An aspartate stands out in this site, a charged residue on a helix just past a run of glycine, alanine and leucine. It belongs to an N-acetyltransferase domain-containing protein, the target of a nanobody whose residues are numbered sequentially here, not by an antibody scheme. All structures are computed, and effects on binding are judged by a model's interface score rather than by experiment.

Target: MSVAPFRLALLDATHDRAAFNSDSEPLNRYLREQVTQDVRRRVAACFVALADGQRIAGYYTLAAASLLLADLPASIGKKLPRYPTVPAVRMGRLAVDQAFKSQGLGGALLADALDRAIRSEIAAFALMVDAKDEAAVAFYGHHGFIALPDSPHTLFLALATVQNLLGIL

Starting nanobody: QVQLVESGGGLVQPGGRLRLSCAASGFTSIPPLMQWYRQSPGTERELVAAILILTGFIDYGDSVKGRFTISRDNAKTTVYLEMNSLKPEDTATYYCSAYANHVLYWGRGTQVTVSS

Folding the sequences together gives this model.
């Protein structure tokens, strides 16, 4: 029998944000100083992977967003209704604490975000991400994300594709 | 109750092959992510292979690409790791991992030893 060392949950006041230390200081500062304001104002939701106690081993944020129809690859955009924008969910941030690297958290955080997006009653065509560097582009590309033609560090994954691959539909 | 049980480890000579299994039970639905990690004493745990059901993509650690293959059975409750062309540096404890229902689970591991 095994029990996971990490639980993924919505951020709350009991979680220790001060100790979080990823390799990105902007993402550390966001969690420490800004995220609770964004959550209160409903401009982001924050989800955390928790280690023993209330230590945050990783986090991501989700928010409602949209994609311009014209920005999509032509092969995809032509199959959609002719609305100027399509609904999306943006995963605006994803970070793993340096002490918890190499423990499957990057994939787990992404899986959790996708699972939440496909189970939502609010429709979204895609999960979108903004990759900070080429390593992040490669990470998302390995997971089937497609870069926008004119914005190669903005990637998306169509959520109907995710549901089909689960074999549940 | 959720369980991940690894099996198939053992002693093998260099150039040999092994097949690891991870039996997942107690899940209410197919786990969206299943992975293999490995760890030798004194080293960090490293990714060996991952299958993300949500996207249909498979990822491998750089040191095992072309030699190892991850797969699942038809019921998608067992994940396999086919290990070919084994090297002494593949000696490690191999751990199965699964994400489901907002929890990341780990098995207890199975030992693989590659030695003459």
């Amino acid at each position: 029998m095994s029990v996971a060392p990490f639980r993924l949950a919505l951020l709350d006041a009991t979680h220790d944000r001060a100790a979080f230390n990823s390799d990105s200081e902007p993402l550390n500062r966001y969690l420490r100083e800004q995220v609770t304001q964004d959550v209160r104002r409903r401009v982001a939701a924050c989800f955390v992977a928790l280690a023993d106690g209330q230590r945050i081993a990783g986090y991501y944020t989700l928010a409602a967003a949209s994609l311009l129809l014209a920005d999509l690859p032509a092969s995809i955009g032509k199959k959609l209704p002719r609305y100027p924008t399509v609904p999306a969910v943006r995963m605006g941030r994803l970070a793993v604490d340096q002490a918890f690297k190499s423990q499957g958290l990057g994939g787990a955080l992404l899986a959790d975000a996708l699972d939440r997006a496909i189970r939502s009653e609010i429709a979204a065509f895609a999960l979108m991400v903004d990759a900070k560097d080429e390593a992040a582009v490669a990470f998302y590309g390995h997971h089937g994300f497609i870069a926008l033609p004119d914005s190669p560090h903005t990637l998306f994954l169509a959520l109907a594709t995710v549901q089909n691959l689960l074999g549940i539909l | 109750q959720v369980q991940l049980v690894e099996s198939g480890g053992g002693l093998v000579q260099p150039g040999g092959r092994l097949r690891l299994s991870c039996a997942a039970s107690g899940f209410t639905s197919i786990p969206p992510l299943m992975q293999w990690y490995r760890q030798s004493p004194g080293t960090e745990r490293e990714l060996v292979a991952a299958i993300l059901i949500l996207t249909g993509f498979i990822d491998y650690g750089d040191s095992v690409k072309g030699r190892f293959t991850i797969s699942r059975d038809n019921a998608k409750t067992t994940v396999y790791l086919e290990m070919n062309s084994l090297k002494p540096e593949d000696t490690a404890t191999y751990y199965c991992s699964a994400y489901a229902n907002h929890v990341l689970y780990w098995g207890r591991g199975t030992q693989v030893t590659v030695s003459s």

Mutations are always in the nanobody. Each trial is compared with the reference, the best design so far, which is initially the starting sequence.

The first trial, D59T+L104Y, is inferior by the score. In CDR3, L104 lies against target F6 and A108 and forms a backbone hydrogen bond with F6. Tyrosine keeps the packing but loses that bond, perhaps because its ring displaces the backbone. In CDR2, position 59 also loses its faint contact with target H142, so either mutation could be responsible.

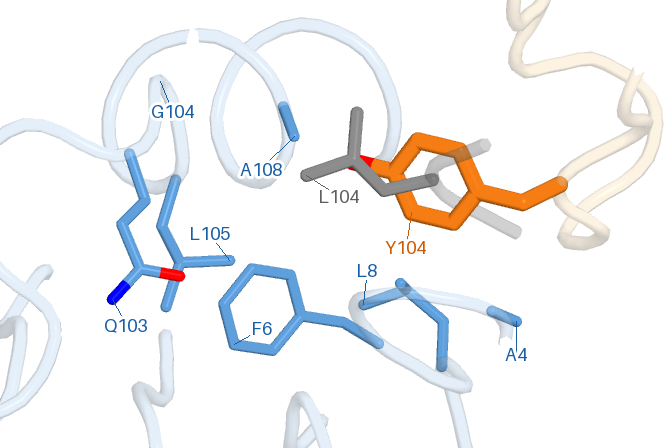
L104Y near target F6 and A108, with the old side chain gray, the new one orange and target residues blue. Each close-up shows one of several predicted models, with close polar atoms joined by dashes; the discussion ignores those that don't recur across predictions.

L54I scores level with the reference and is not kept. This CDR2 leucine rests on a nonpolar patch of target A111, L114, V162 and L166. Isoleucine reaches the same residues, suggesting that the patch tolerates either branching pattern.

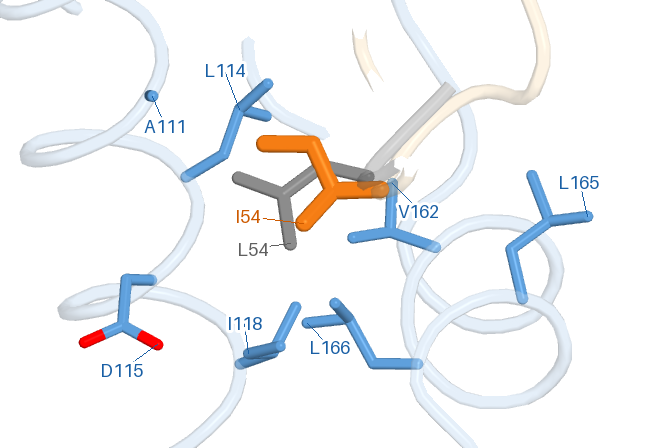
L54I among target A111, L114, V162 and L166.

With L33S+I53V, the design is far inferior, and the model cannot place it reliably. L33 in CDR1 covers target G107, while I53 in CDR2 only grazes target L165 and L166. Glycine leaves the helix surface exposed, and a small polar serine may cover it poorly, though the two mutations are not separated.

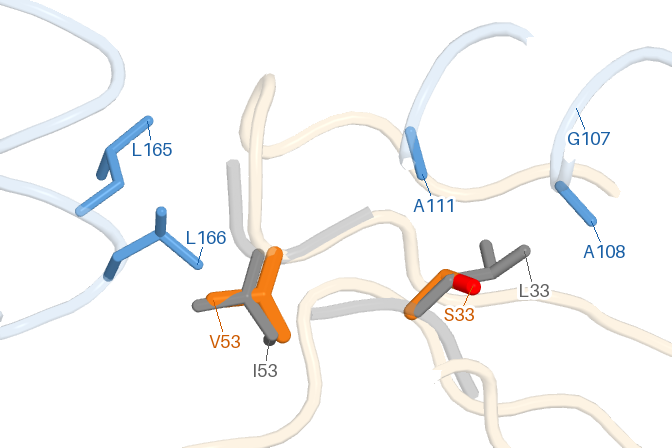
L33S+I53V with target G107, L165 and L166.

Y99F makes no real difference to the score. Y99 in CDR3 packs against target L8, A111 and D112, the aspartate on the helix, to which it also hydrogen-bonds. Phenylalanine gives up the bond but retains the packing and adds target A108, so the ring probably matters more than the hydroxyl.

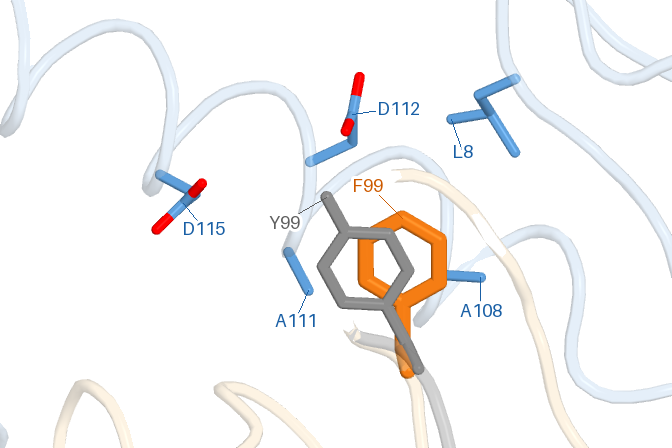
Y99F beside target L8, A108, A111 and D112.

D59N+Y99R proves far inferior by the score and yields no trustworthy pose. Arginine could in principle pair with target D112, but it replaces a flat ring with a flexible, charged chain beside nonpolar L8 and A111. The charge removed at position 59, near target H142, may also count.

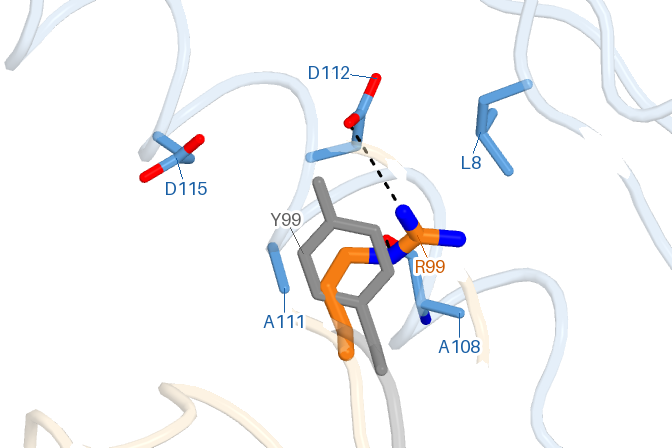
Y99R with target L8, A111 and D112.

L52N+F57M is superior by the score and becomes the reference. Both CDR2 positions face the target's adjacent histidines. N52 only brushes H143, where leucine packed against it, and M57 holds H142 and H143 while letting go of G144. A polar amide and a flexible chain may suit this partly polar edge, but the reduced packing does not itself explain the gain.

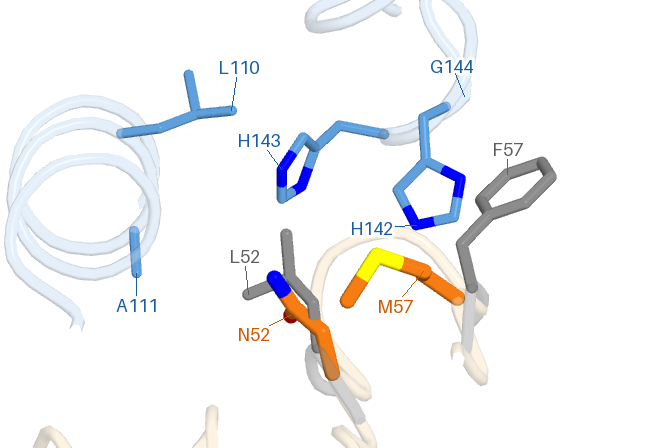
L52N+F57M facing target H142, H143 and G144.

The score rates L54I+V103T far inferior. I54 meets the same nonpolar patch as leucine, and position 103 in CDR3 stays at the fringe of target residues P5 to L8. The contacts offer no explanation for the drop.

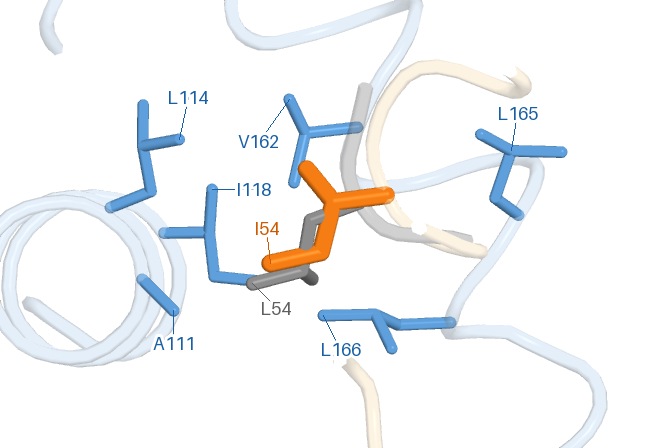
L54I near target A111, L114, V162 and L166.

L104G+Y105K comes out about even, and the reference stands. Glycine at CDR3 position 104 sheds the packing against target F6, G104, L105 and A108 but preserves the backbone bond to F6. K105 retains little of the tyrosine's contact with target P5. The nanobody shifts, with P32 reaching target D115 and L33 moving from target G107 to A108, which may offset the losses.

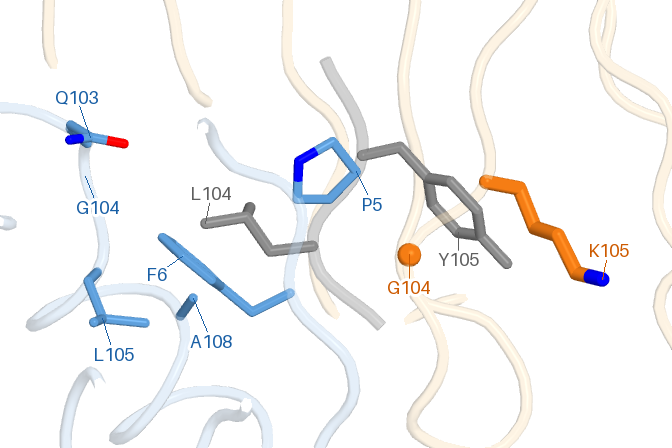
L104G+Y105K beside target P5, F6, L105 and A108.

For T55S+L104D, the result is far inferior, with no dependable pose. Serine removes a methyl group from CDR2 beside target H143, and aspartate brings a charge to the nonpolar surface around target F6 and A108. Since glycine was tolerated at position 104, burying that charge is a likelier problem than losing leucine, although T55S is not ruled out.

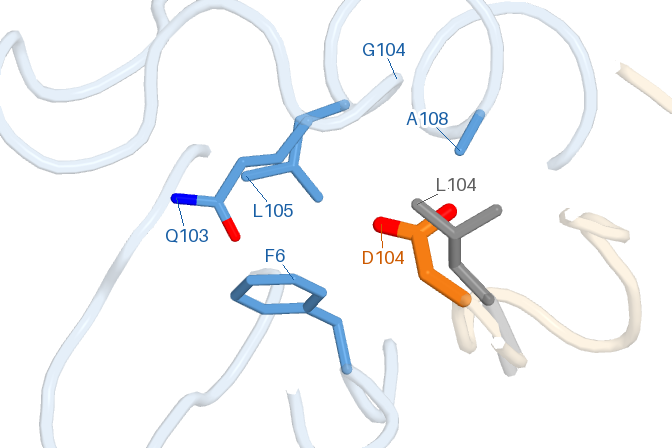
L104D laid onto the earlier design's pose, near target F6, L105 and A108.

L33I alone is far inferior by the score, and the complex is no longer predicted with confidence. Isoleucine matches leucine in size and hydrophobicity but branches closer to the backbone. The fit over target G107 therefore seems to depend on shape.

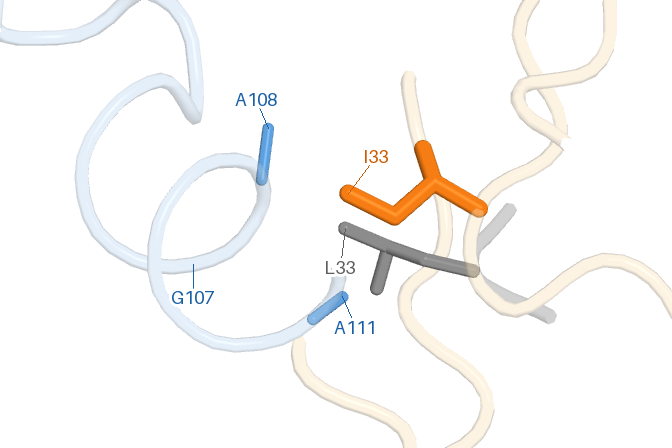
L33I with target G107, A108 and A111.

L33M+D59T scores as far inferior. Methionine covers target G107 and also A108, while nanobody L104 loses touch with target G104. In this reference D59 hydrogen-bonds to target H142, which the shorter, neutral threonine scarcely reaches. Either the altered fit or the lost bond could account for the result.

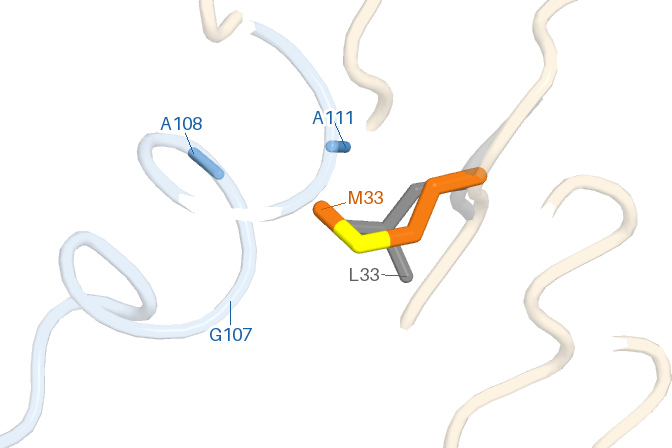
L33M against target G107 and A108.

With P32L+V103T, the design is superior by the score and takes over as the reference. P32 in CDR1 has no stable target contact, whereas leucine reaches the side of target D115. T103 remains peripheral, and nanobody I53 comes away from target L166. Because V103T also appeared in a far inferior pair, the new leucine contact is the more tempting explanation, but it is not tested alone.

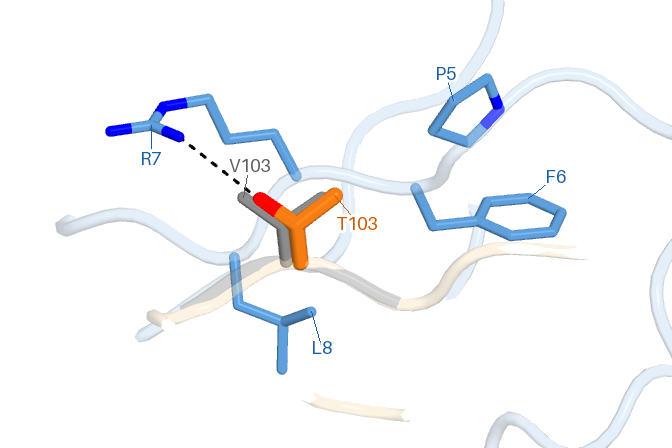
V103T alongside target P5, F6, R7 and L8.

H102F+T103L is far inferior to the reference. H102 in CDR3 hydrogen-bonds to target D112 and R116, packs on L8 and R116, and pairs with the L8 backbone. Phenylalanine keeps the backbone bond and the R116 packing, but its ring has no nitrogens to make the other bonds. That loss plausibly outweighs the new contact between L103 and target R7.

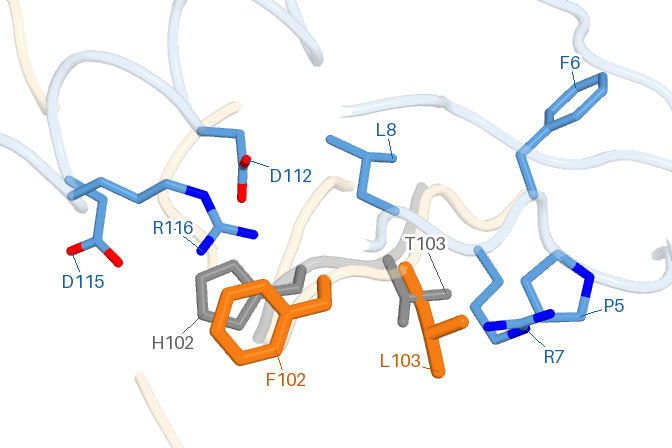
H102F+T103L near target R7, L8, D112 and R116.

By the score, M34W is superior, and it is carried forward. Neither side chain at this CDR1 position makes steady contact with the target, but neighboring Q35 gains a hydrogen bond to the backbone of target G104. The larger tryptophan may act indirectly, adjusting how the nanobody presents its surface.

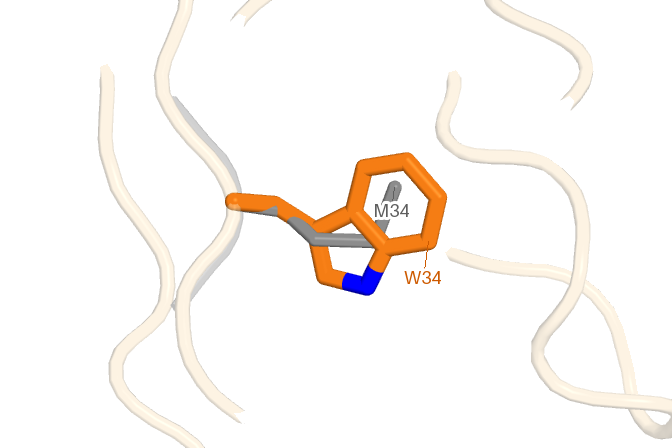
M34W, with no target residue close enough to be drawn.

T55L+T103P ranks as far inferior and has no reliable pose. Both threonines lie at the margins, T55 near target L114, H143 and L157, and T103 near the target's N-terminal strand. Leucine may crowd its neighbors, or proline may distort the backbone between H102 and L104, both of which bond to that strand.

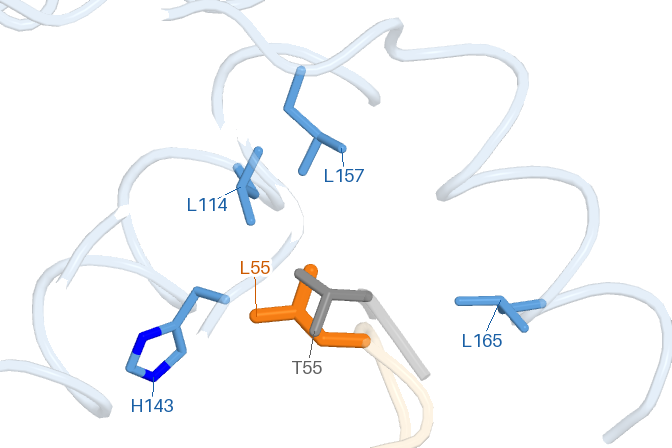
T55L near target L114, H143 and L157.

Y99R+T103E gives a far inferior score and leaves the placement uncertain. Y99 now hydrogen-bonds to target D112 and D115 and packs on A111 and D112, while T103 contributes little contact. Both pairs containing Y99R fare badly, suggesting that opposite charge cannot replace the ring, though the new glutamate may share the blame.

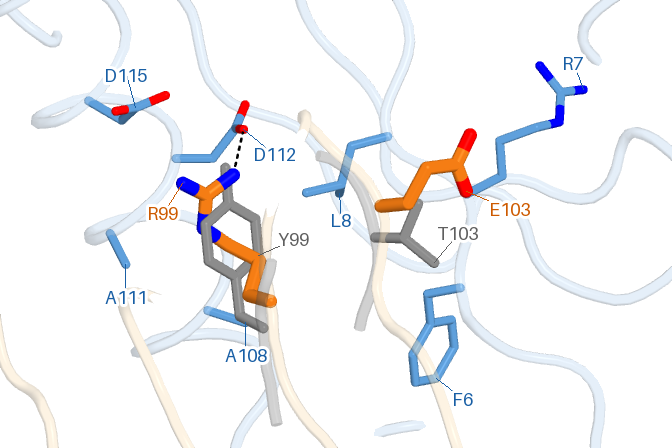
Y99R+T103E with target R7, A111, D112 and D115.

On this reference, L54I is neither superior nor inferior and is set aside. Isoleucine keeps target A111, L114 and V162 and adds D115, again consistent with a patch that accepts either isomer.

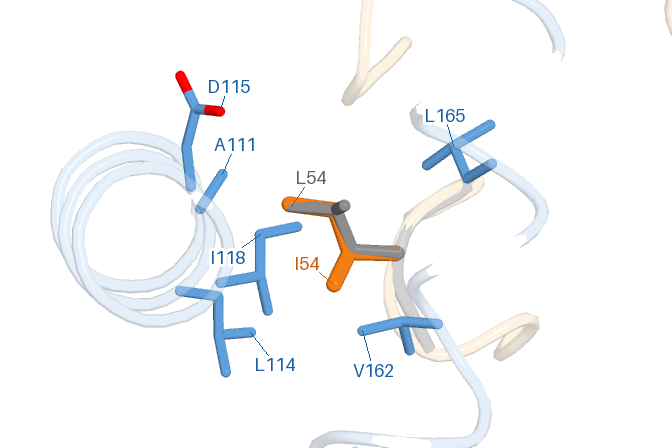
L54I beside target A111, L114, D115 and V162.

The best design overall is the reference established by M34W, carrying P32L+M34W+L52N+F57M+V103T. It is far superior to the start by the score, and its interface is confidently predicted.

Final nanobody: QVQLVESGGGLVQPGGRLRLSCAASGFTSIPLLWQWYRQSPGTERELVAAINILTGMIDYGDSVKGRFTISRDNAKTTVYLEMNSLKPEDTATYYCSAYANHTLYWGRGTQVTVSS

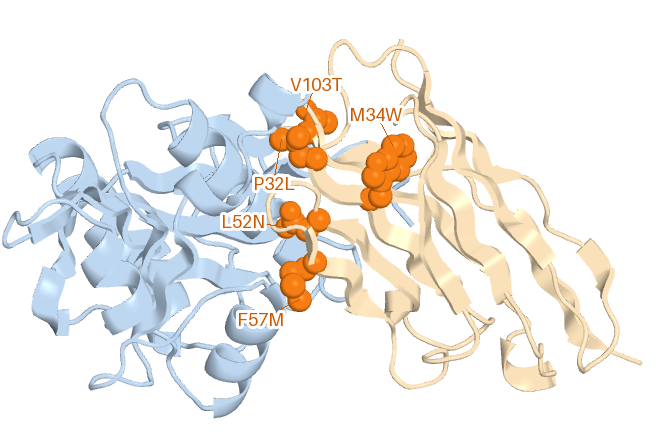
The final complex, with the target pale blue, the nanobody pale orange and side chains that differ from the start as orange spheres.

Along the target's central helix, the predictions favor leucine at nanobody position 33 over G107, leucine or isoleucine at 54 on the A111, L114 and V162 patch, and an aromatic ring at 99 against A111 and D112. They favor histidine at 102 to bridge target D112 and R116, with the backbones of positions 102 and 104 bonded to target L8 and F6.

Around this core, the preferred design places L32 by target D115, and N52, M57 and D59 toward the target's histidines. W34 sits behind the interface, while Q35 and framework Y37 bond to the backbone of target G104.

The clearest thing to avoid is isoleucine at 33. On the weaker evidence of paired mutations, the predictions also disfavor serine or methionine at 33, replacing D59, arginine at 99, phenylalanine at 102, proline at 103, and aspartate or tyrosine at 104.